The target was maleylacetate reductase from Streptomyces.

Target sequence: MEVHVSTATRFIHQSHASRIVFGRGRRHEAAQELRTLGVRAPLCVSSPGSAAAVAGVAASLADGALAPAATSDRARMHVPEHLVDEHVRTVEESGADSLVAVGGGSAIGLAKAVALRTGLPIVCLPTTYSGSEMTDVWGITKGGEKRTGRDARVVARVVVYDSELTDSLPRSVSGLSGLNAVAHAVEAVYAPDTSPLVAVTAGEAIAVMTRALRGLDGGWNDRDRDEALYAAWLCGICLDSTTMGLHHRLCHLLGGRFDAPHAATHALVLPFVLRHQEPWLPAAHRELMARSADGGDLCTELLRLARAFGAPSGLRQLGVGFDDLAPIARRLAQGSPPGISPNDEESLLALLRALHEGSLAPPVDSVGDRRVPR

Starting minibinder sequence: MEELVKEFLKLHKNYDKFDDEEDEIKFYRKFDEVAAELEGRGIDIQAFLNAYEEAGDDFDVEAYLNQ

All structures and binding effects described here were computed, not measured.

The first variant made the swap Y15->E in a binder loop, and it was predicted to bind less tightly than the starting design. Y15 had hydrogen-bonded to the backbone of target G310 and rested against target P312, whereas the variant could not be placed reliably on the target. A negative charge was perhaps a poor partner for this patch of backbone and proline. The starting design remained the template, the best design so far and the basis for the next swap.

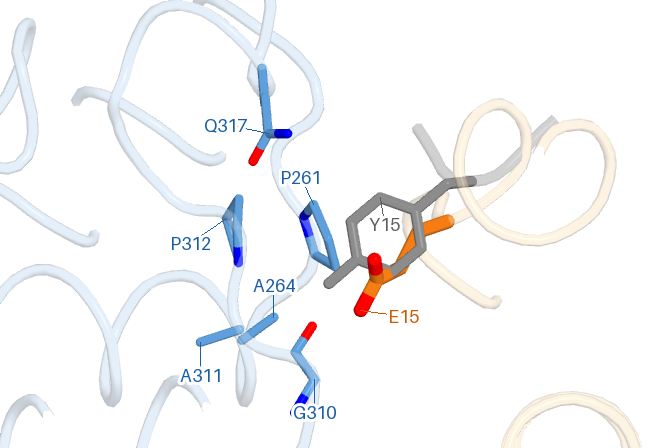
Binder swap Y15->E, with the old side chain in gray, the new one in orange and target residues, including G310 and P312, in blue. Here and below, any dashes link polar atoms that lie close in one sampled model; the text follows the consensus of the predictions, so the two can differ.

After D32->K in helix 2, the binder showed a loss in predicted affinity, and the swap was dropped. D32 had formed a salt bridge with target R171 and hydrogen bonds to target S172 and the backbone of both residues. The variant had no dependable bound arrangement, plausibly because lysine cannot accept hydrogen bonds and would bring a positive charge toward the arginine.

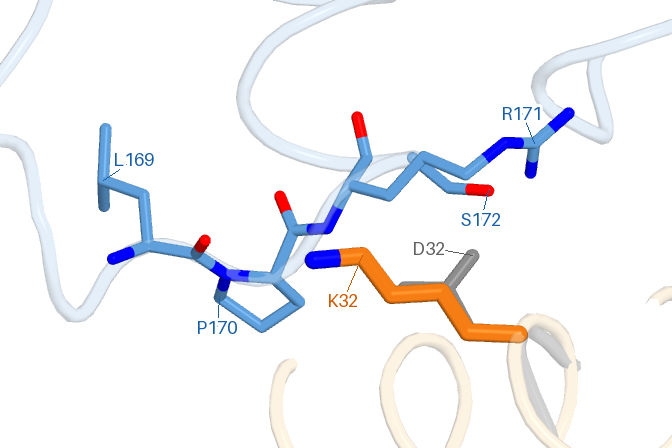
Binder swap D32->K, overlaid on the template's pose beside target R171 and S172.

Engineered together into helix 3, N50->E and E53->D loosened computed binding and were not kept. Binder N50 had only grazed target S313, while E53 had hydrogen-bonded to target Q317. The shorter aspartate may have fallen short of that partner, but the variant's placement was uncertain and neither swap was tested alone.

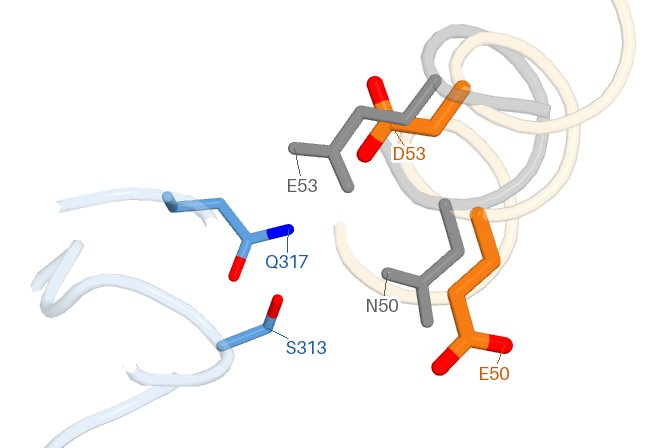
Binder swaps N50->E and E53->D, overlaid on the template's pose near target S313 and Q317.

The loop swap Y15->Q made little difference to how well the binder was expected to bind. Glutamine kept the hydrogen bond to the backbone of target G310 and lay against target P261 and G310 in place of P312. This suggested that the ring was dispensable, and that the similarly sized glutamate had suffered for carrying a charge in place of a hydrogen-bond donor. The template retained Y15.

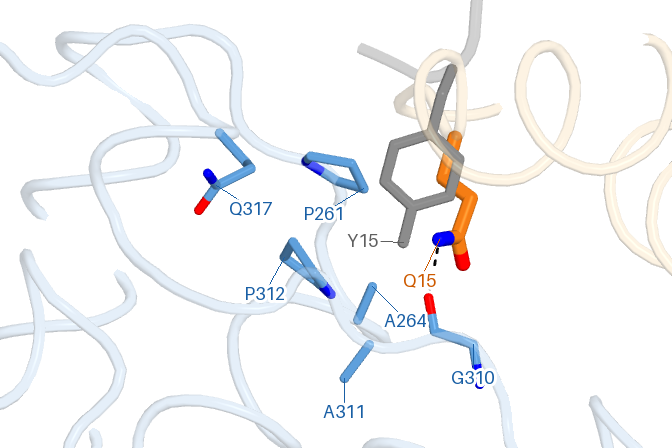
Binder swap Y15->Q near target P261, G310 and P312.

The predicted outcome of K17->G, in the same loop, was no real change in binding. Lysine's packing and salt bridge with target D259 disappeared, but glycine made a main-chain hydrogen bond to the backbone of that residue. Either the new bond compensated or the salt bridge had been worth little, as is common for ion pairs exposed to water. The template kept K17.

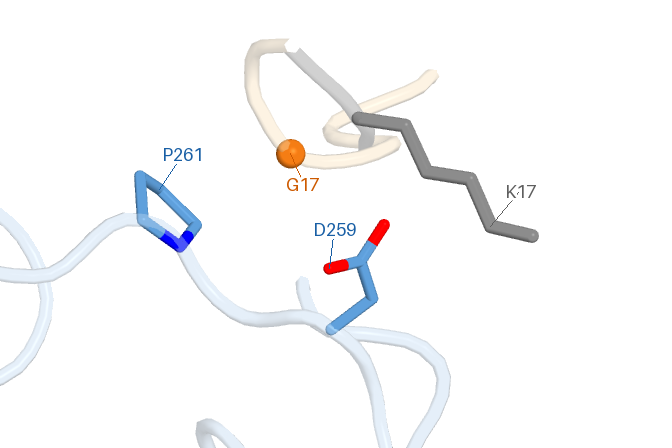
Binder swap K17->G near target D259 and P261.

Together, E21->V and E22->L in helix 2 left the binder holding the target less tightly in the model. Binder E21 had hydrogen-bonded to target S47 and S106 and leaned on target M77, while E22 had just brushed target P48 and G49. No reliable complex emerged, and the pair was discarded. Hydrophobic side chains could not replace the bonds to the serines, a likely cost, although the effects of the two swaps could not be separated.

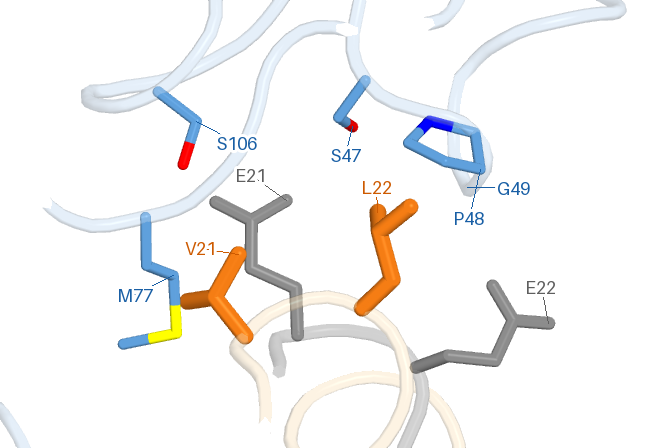
Binder swaps E21->V and E22->L, overlaid on the template's pose near target S47, P48, G49, M77 and S106.

After D32->E, computed affinity fell below that of the template, which stayed as it was. The charge was conserved, yet the variant found no well-defined position on the target. Since lysine had also been unfavorable, the hydrogen bonds to target R171 and S172 seemed to require both a carboxylate and the short reach of aspartate.

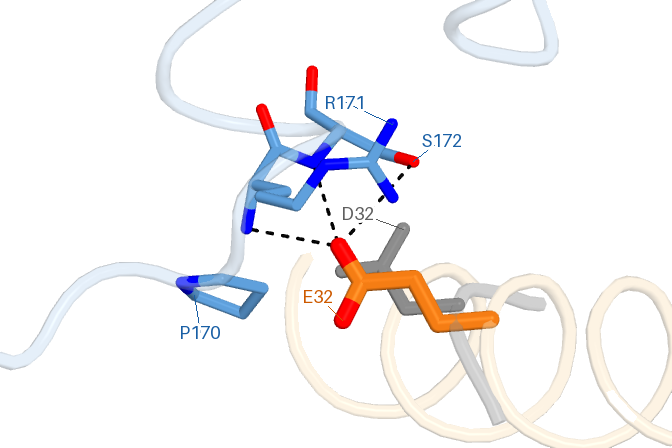
Binder swap D32->E near target P170, R171 and S172.

Introduced into the template's loop, D16->S tightened predicted binding. Like the aspartate, serine made only glancing contact with target D259 and P261. Its binder neighbor K17, however, gained packing against target G255 and hydrogen bonds to the backbone of target G255 and D259. Removing a negative charge near the acidic D259 may have let the loop settle more closely. This variant became the template.

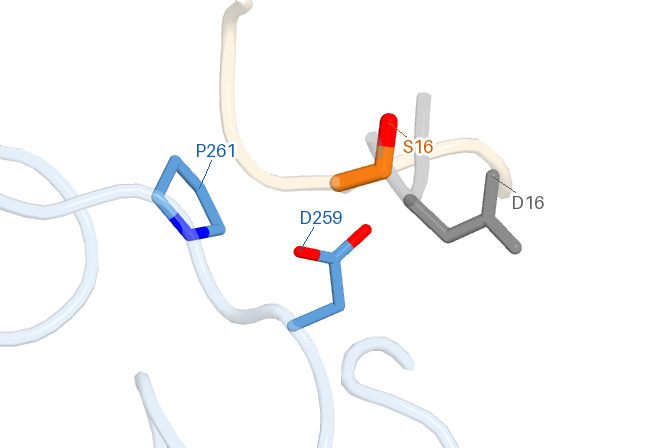
Binder swap D16->S near target D259 and P261.

Repeated on the template containing S16, Y15->Q was predicted to make the binder bind better, and it was carried forward. Tyrosine had packed against target P261, G310, A311, P312 and L318; glutamine kept only the P312 contact and the hydrogen bond to the G310 backbone. Binder H12 traded a hydrogen bond with target Q317 for one with the backbone of target A311, and binder D32 lost its salt bridge to target R171. These contacts did not readily explain the gain, but the comparison showed that a swap's effect could depend on its background.

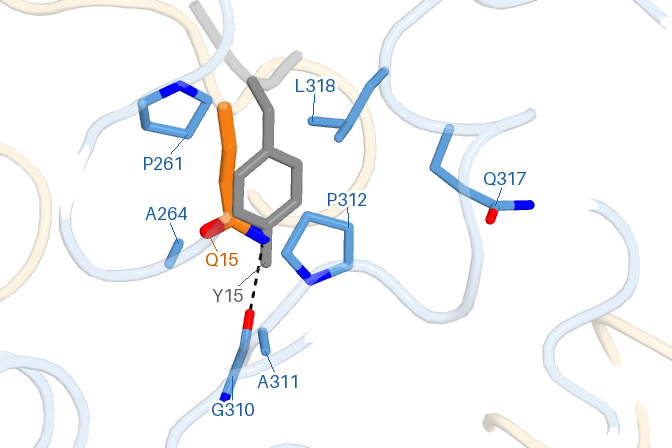
Binder swap Y15->Q in the S16 background, near target P261, G310, A311, P312 and L318.

The outcome of E22->D with F31->Y, both in helix 2, was a gain in modelled binding. Binder D22 gave up glutamate's packing on target P48 and G49, kept the hydrogen bond to the G49 backbone and added one to target S47. Binder Y31 lay on target G310 as phenylalanine had. Elsewhere, binder D20 gained a bond to the backbone of target M77, E21 met target G105, and H12 switched from target A311 back to Q317. The shorter acid may have seated its end of the helix better, but neither swap could be credited alone. Both entered the template.

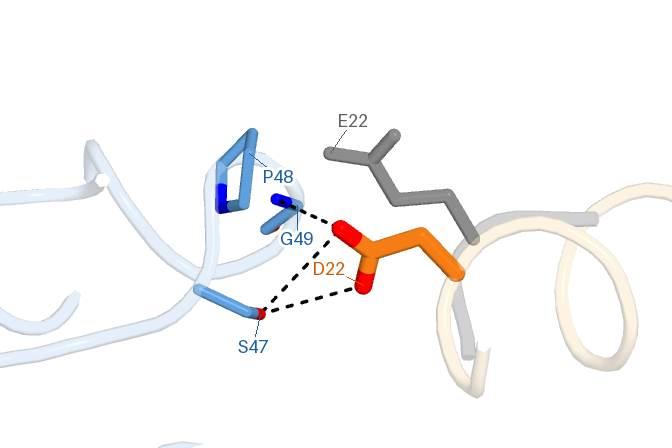
Binder swap E22->D near target S47, P48 and G49.

The loop swap S16->F was predicted to leave the binder binding far less tightly, and S16 stayed. Where serine had scarcely reached the target, phenylalanine packed against target P261, A264, A311 and P312. Meanwhile, binder K17 lost its hydrogen bonds to the backbone of target G255 and D259, and binder H12 lost its bond to target Q317. The ring apparently gained its packing by disturbing the loop around it.

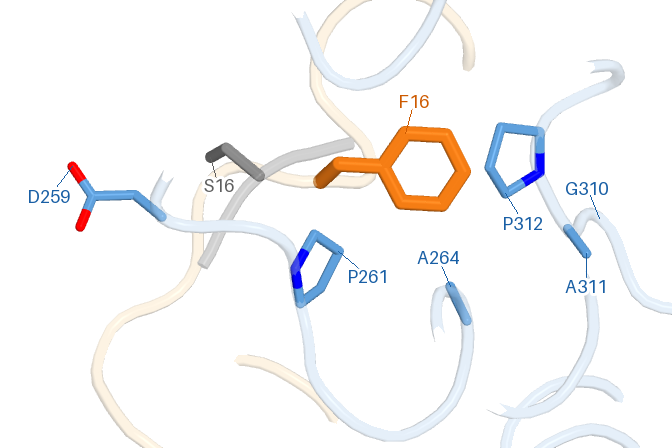
Binder swap S16->F near target D259, P261, A264, A311 and P312.

After E21->R in helix 2, the binder showed a large loss in expected affinity, so the swap was rejected. E21 had nestled against target M77, G105 and S106, hydrogen-bonding to the backbone of the latter two and to the S106 hydroxyl. The variant could not be positioned with any certainty. Backbone amides and a hydroxyl suit a carboxylate, and neither arginine nor the earlier valine was likely to satisfy them.

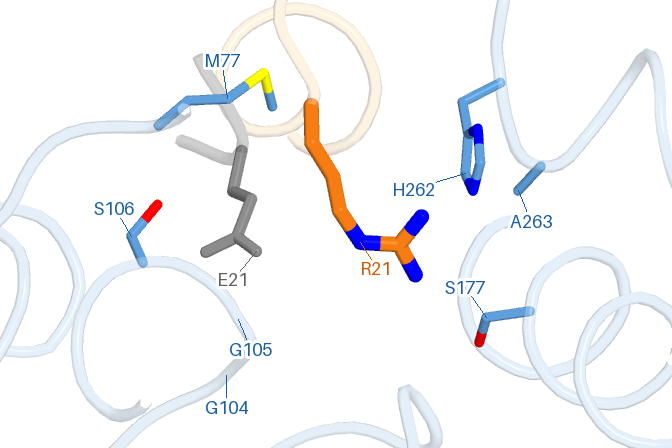
Binder swap E21->R, overlaid on the template's pose near target M77, G105 and S106.

Built into the loop, D19->N preserved predicted binding. Both residues merely skimmed target M77, so the charge at this position seemed to matter little. Binder D20 lost its hydrogen bond to the M77 backbone without evident cost. The template was unchanged.

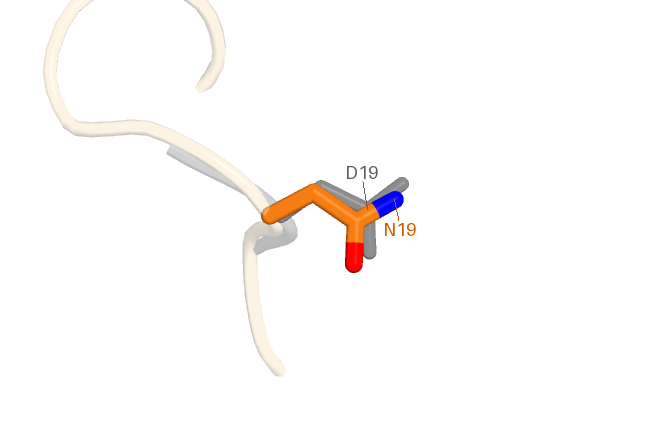
Binder swap D19->N, with no target residue close enough to be drawn.

The adjacent swap F18->M made the binder bind about as well as the template by computation, and it was not adopted. F18 had rested on target P261, whereas methionine only brushed target M77. Binder H12 and K17 lost hydrogen bonds to target Q317 and G255, respectively, while binder D22 and Q46 gained packing on target G49 and R307. These shifts may have roughly cancelled.

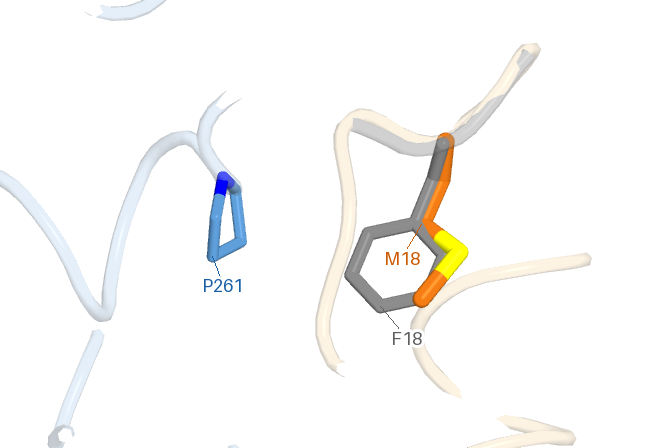
Binder swap F18->M near target P261.

The outcome of combining K17->Y with F18->M was a predicted loss of binding, and the template stood. Binder K17 had packed against target G255 and D259 and bonded to their backbone, but tyrosine hardly touched D259, and binder M18 had no lasting contact. Because F18->M alone had been neutral, the loss pointed to the tyrosine or to the combination. Glycine at position 17 had been tolerated in an earlier template while bonding to the D259 backbone, so that bond may have mattered more than lysine itself.

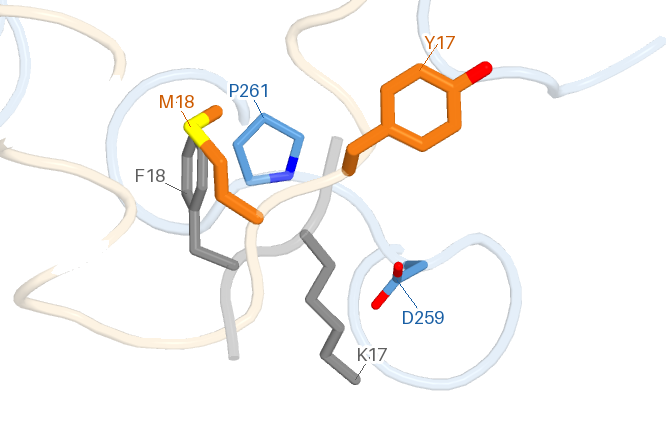
Binder swaps K17->Y and F18->M near target D259 and P261, with the template overlaid on the variant's pose.

Placed together in the loop, S16->A and D19->E left computed binding about where it was, and neither was retained. Binder position 16 remained at the fringe of target D259, A260 and P261, and position 19 at the fringe of target M77. The serine hydroxyl therefore appeared unnecessary, consistent with position 16 simply favoring a small, uncharged residue.

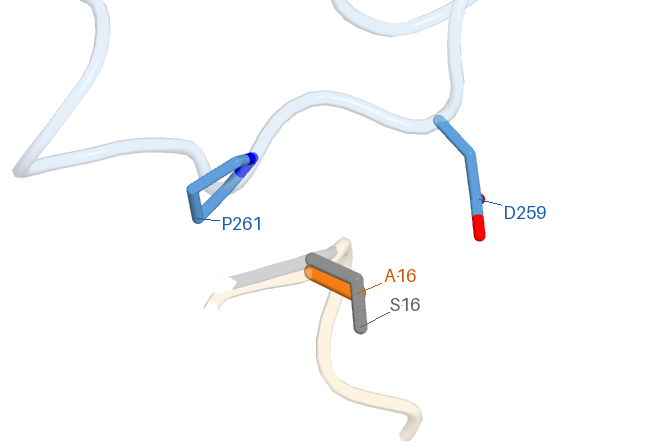
Binder swap S16->A near target D259 and P261.

The best design overall carried Y15->Q, D16->S, E22->D and F31->Y. It was predicted to bind far better than the starting design, and its interface was modelled with confidence.

Final minibinder sequence: MEELVKEFLKLHKNQSKFDDEDDEIKFYRKYDEVAAELEGRGIDIQAFLNAYEEAGDDFDVEAYLNQ

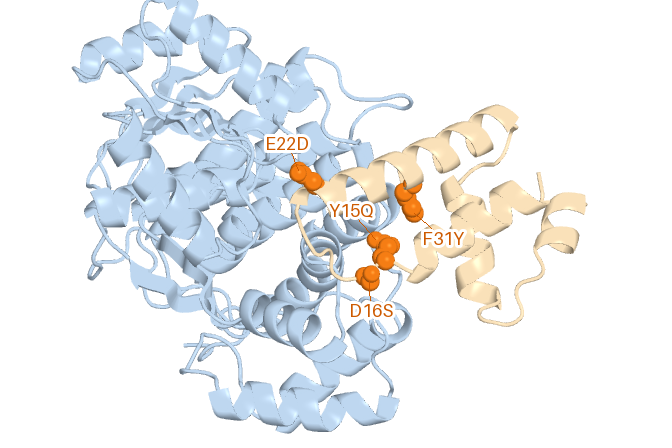
The whole final complex, with the target in pale blue, the binder in pale orange and the side chains that differ from the start as orange spheres.

For this target, the predictions favored precisely placed carboxylates along binder helix 2: glutamate at 21 against target G105 and S106, and aspartate at 32 against target R171 and S172. Between them, binder I25 and Y28, which were never varied, covered a largely nonpolar patch that included target L169, P170, V173 and L176. Aspartate at binder position 22, facing target S47 and G49, and tyrosine at 31, on target G310, were favored as a pair.

In the binder loop, the predictions favored a neutral hydrogen-bond donor at 15, preferably glutamine, a small uncharged residue at 16, and a main chain at 17 able to bond to target D259. Position 19 was tolerant, and position 18 accepted methionine as a lone swap. The changes to avoid were an acid at 15 or 16, a bulky ring at 16, a positive charge at 21 or 32 and a longer acid at 32, along with the paired swaps E21->V with E22->L, K17->Y with F18->M, and N50->E with E53->D.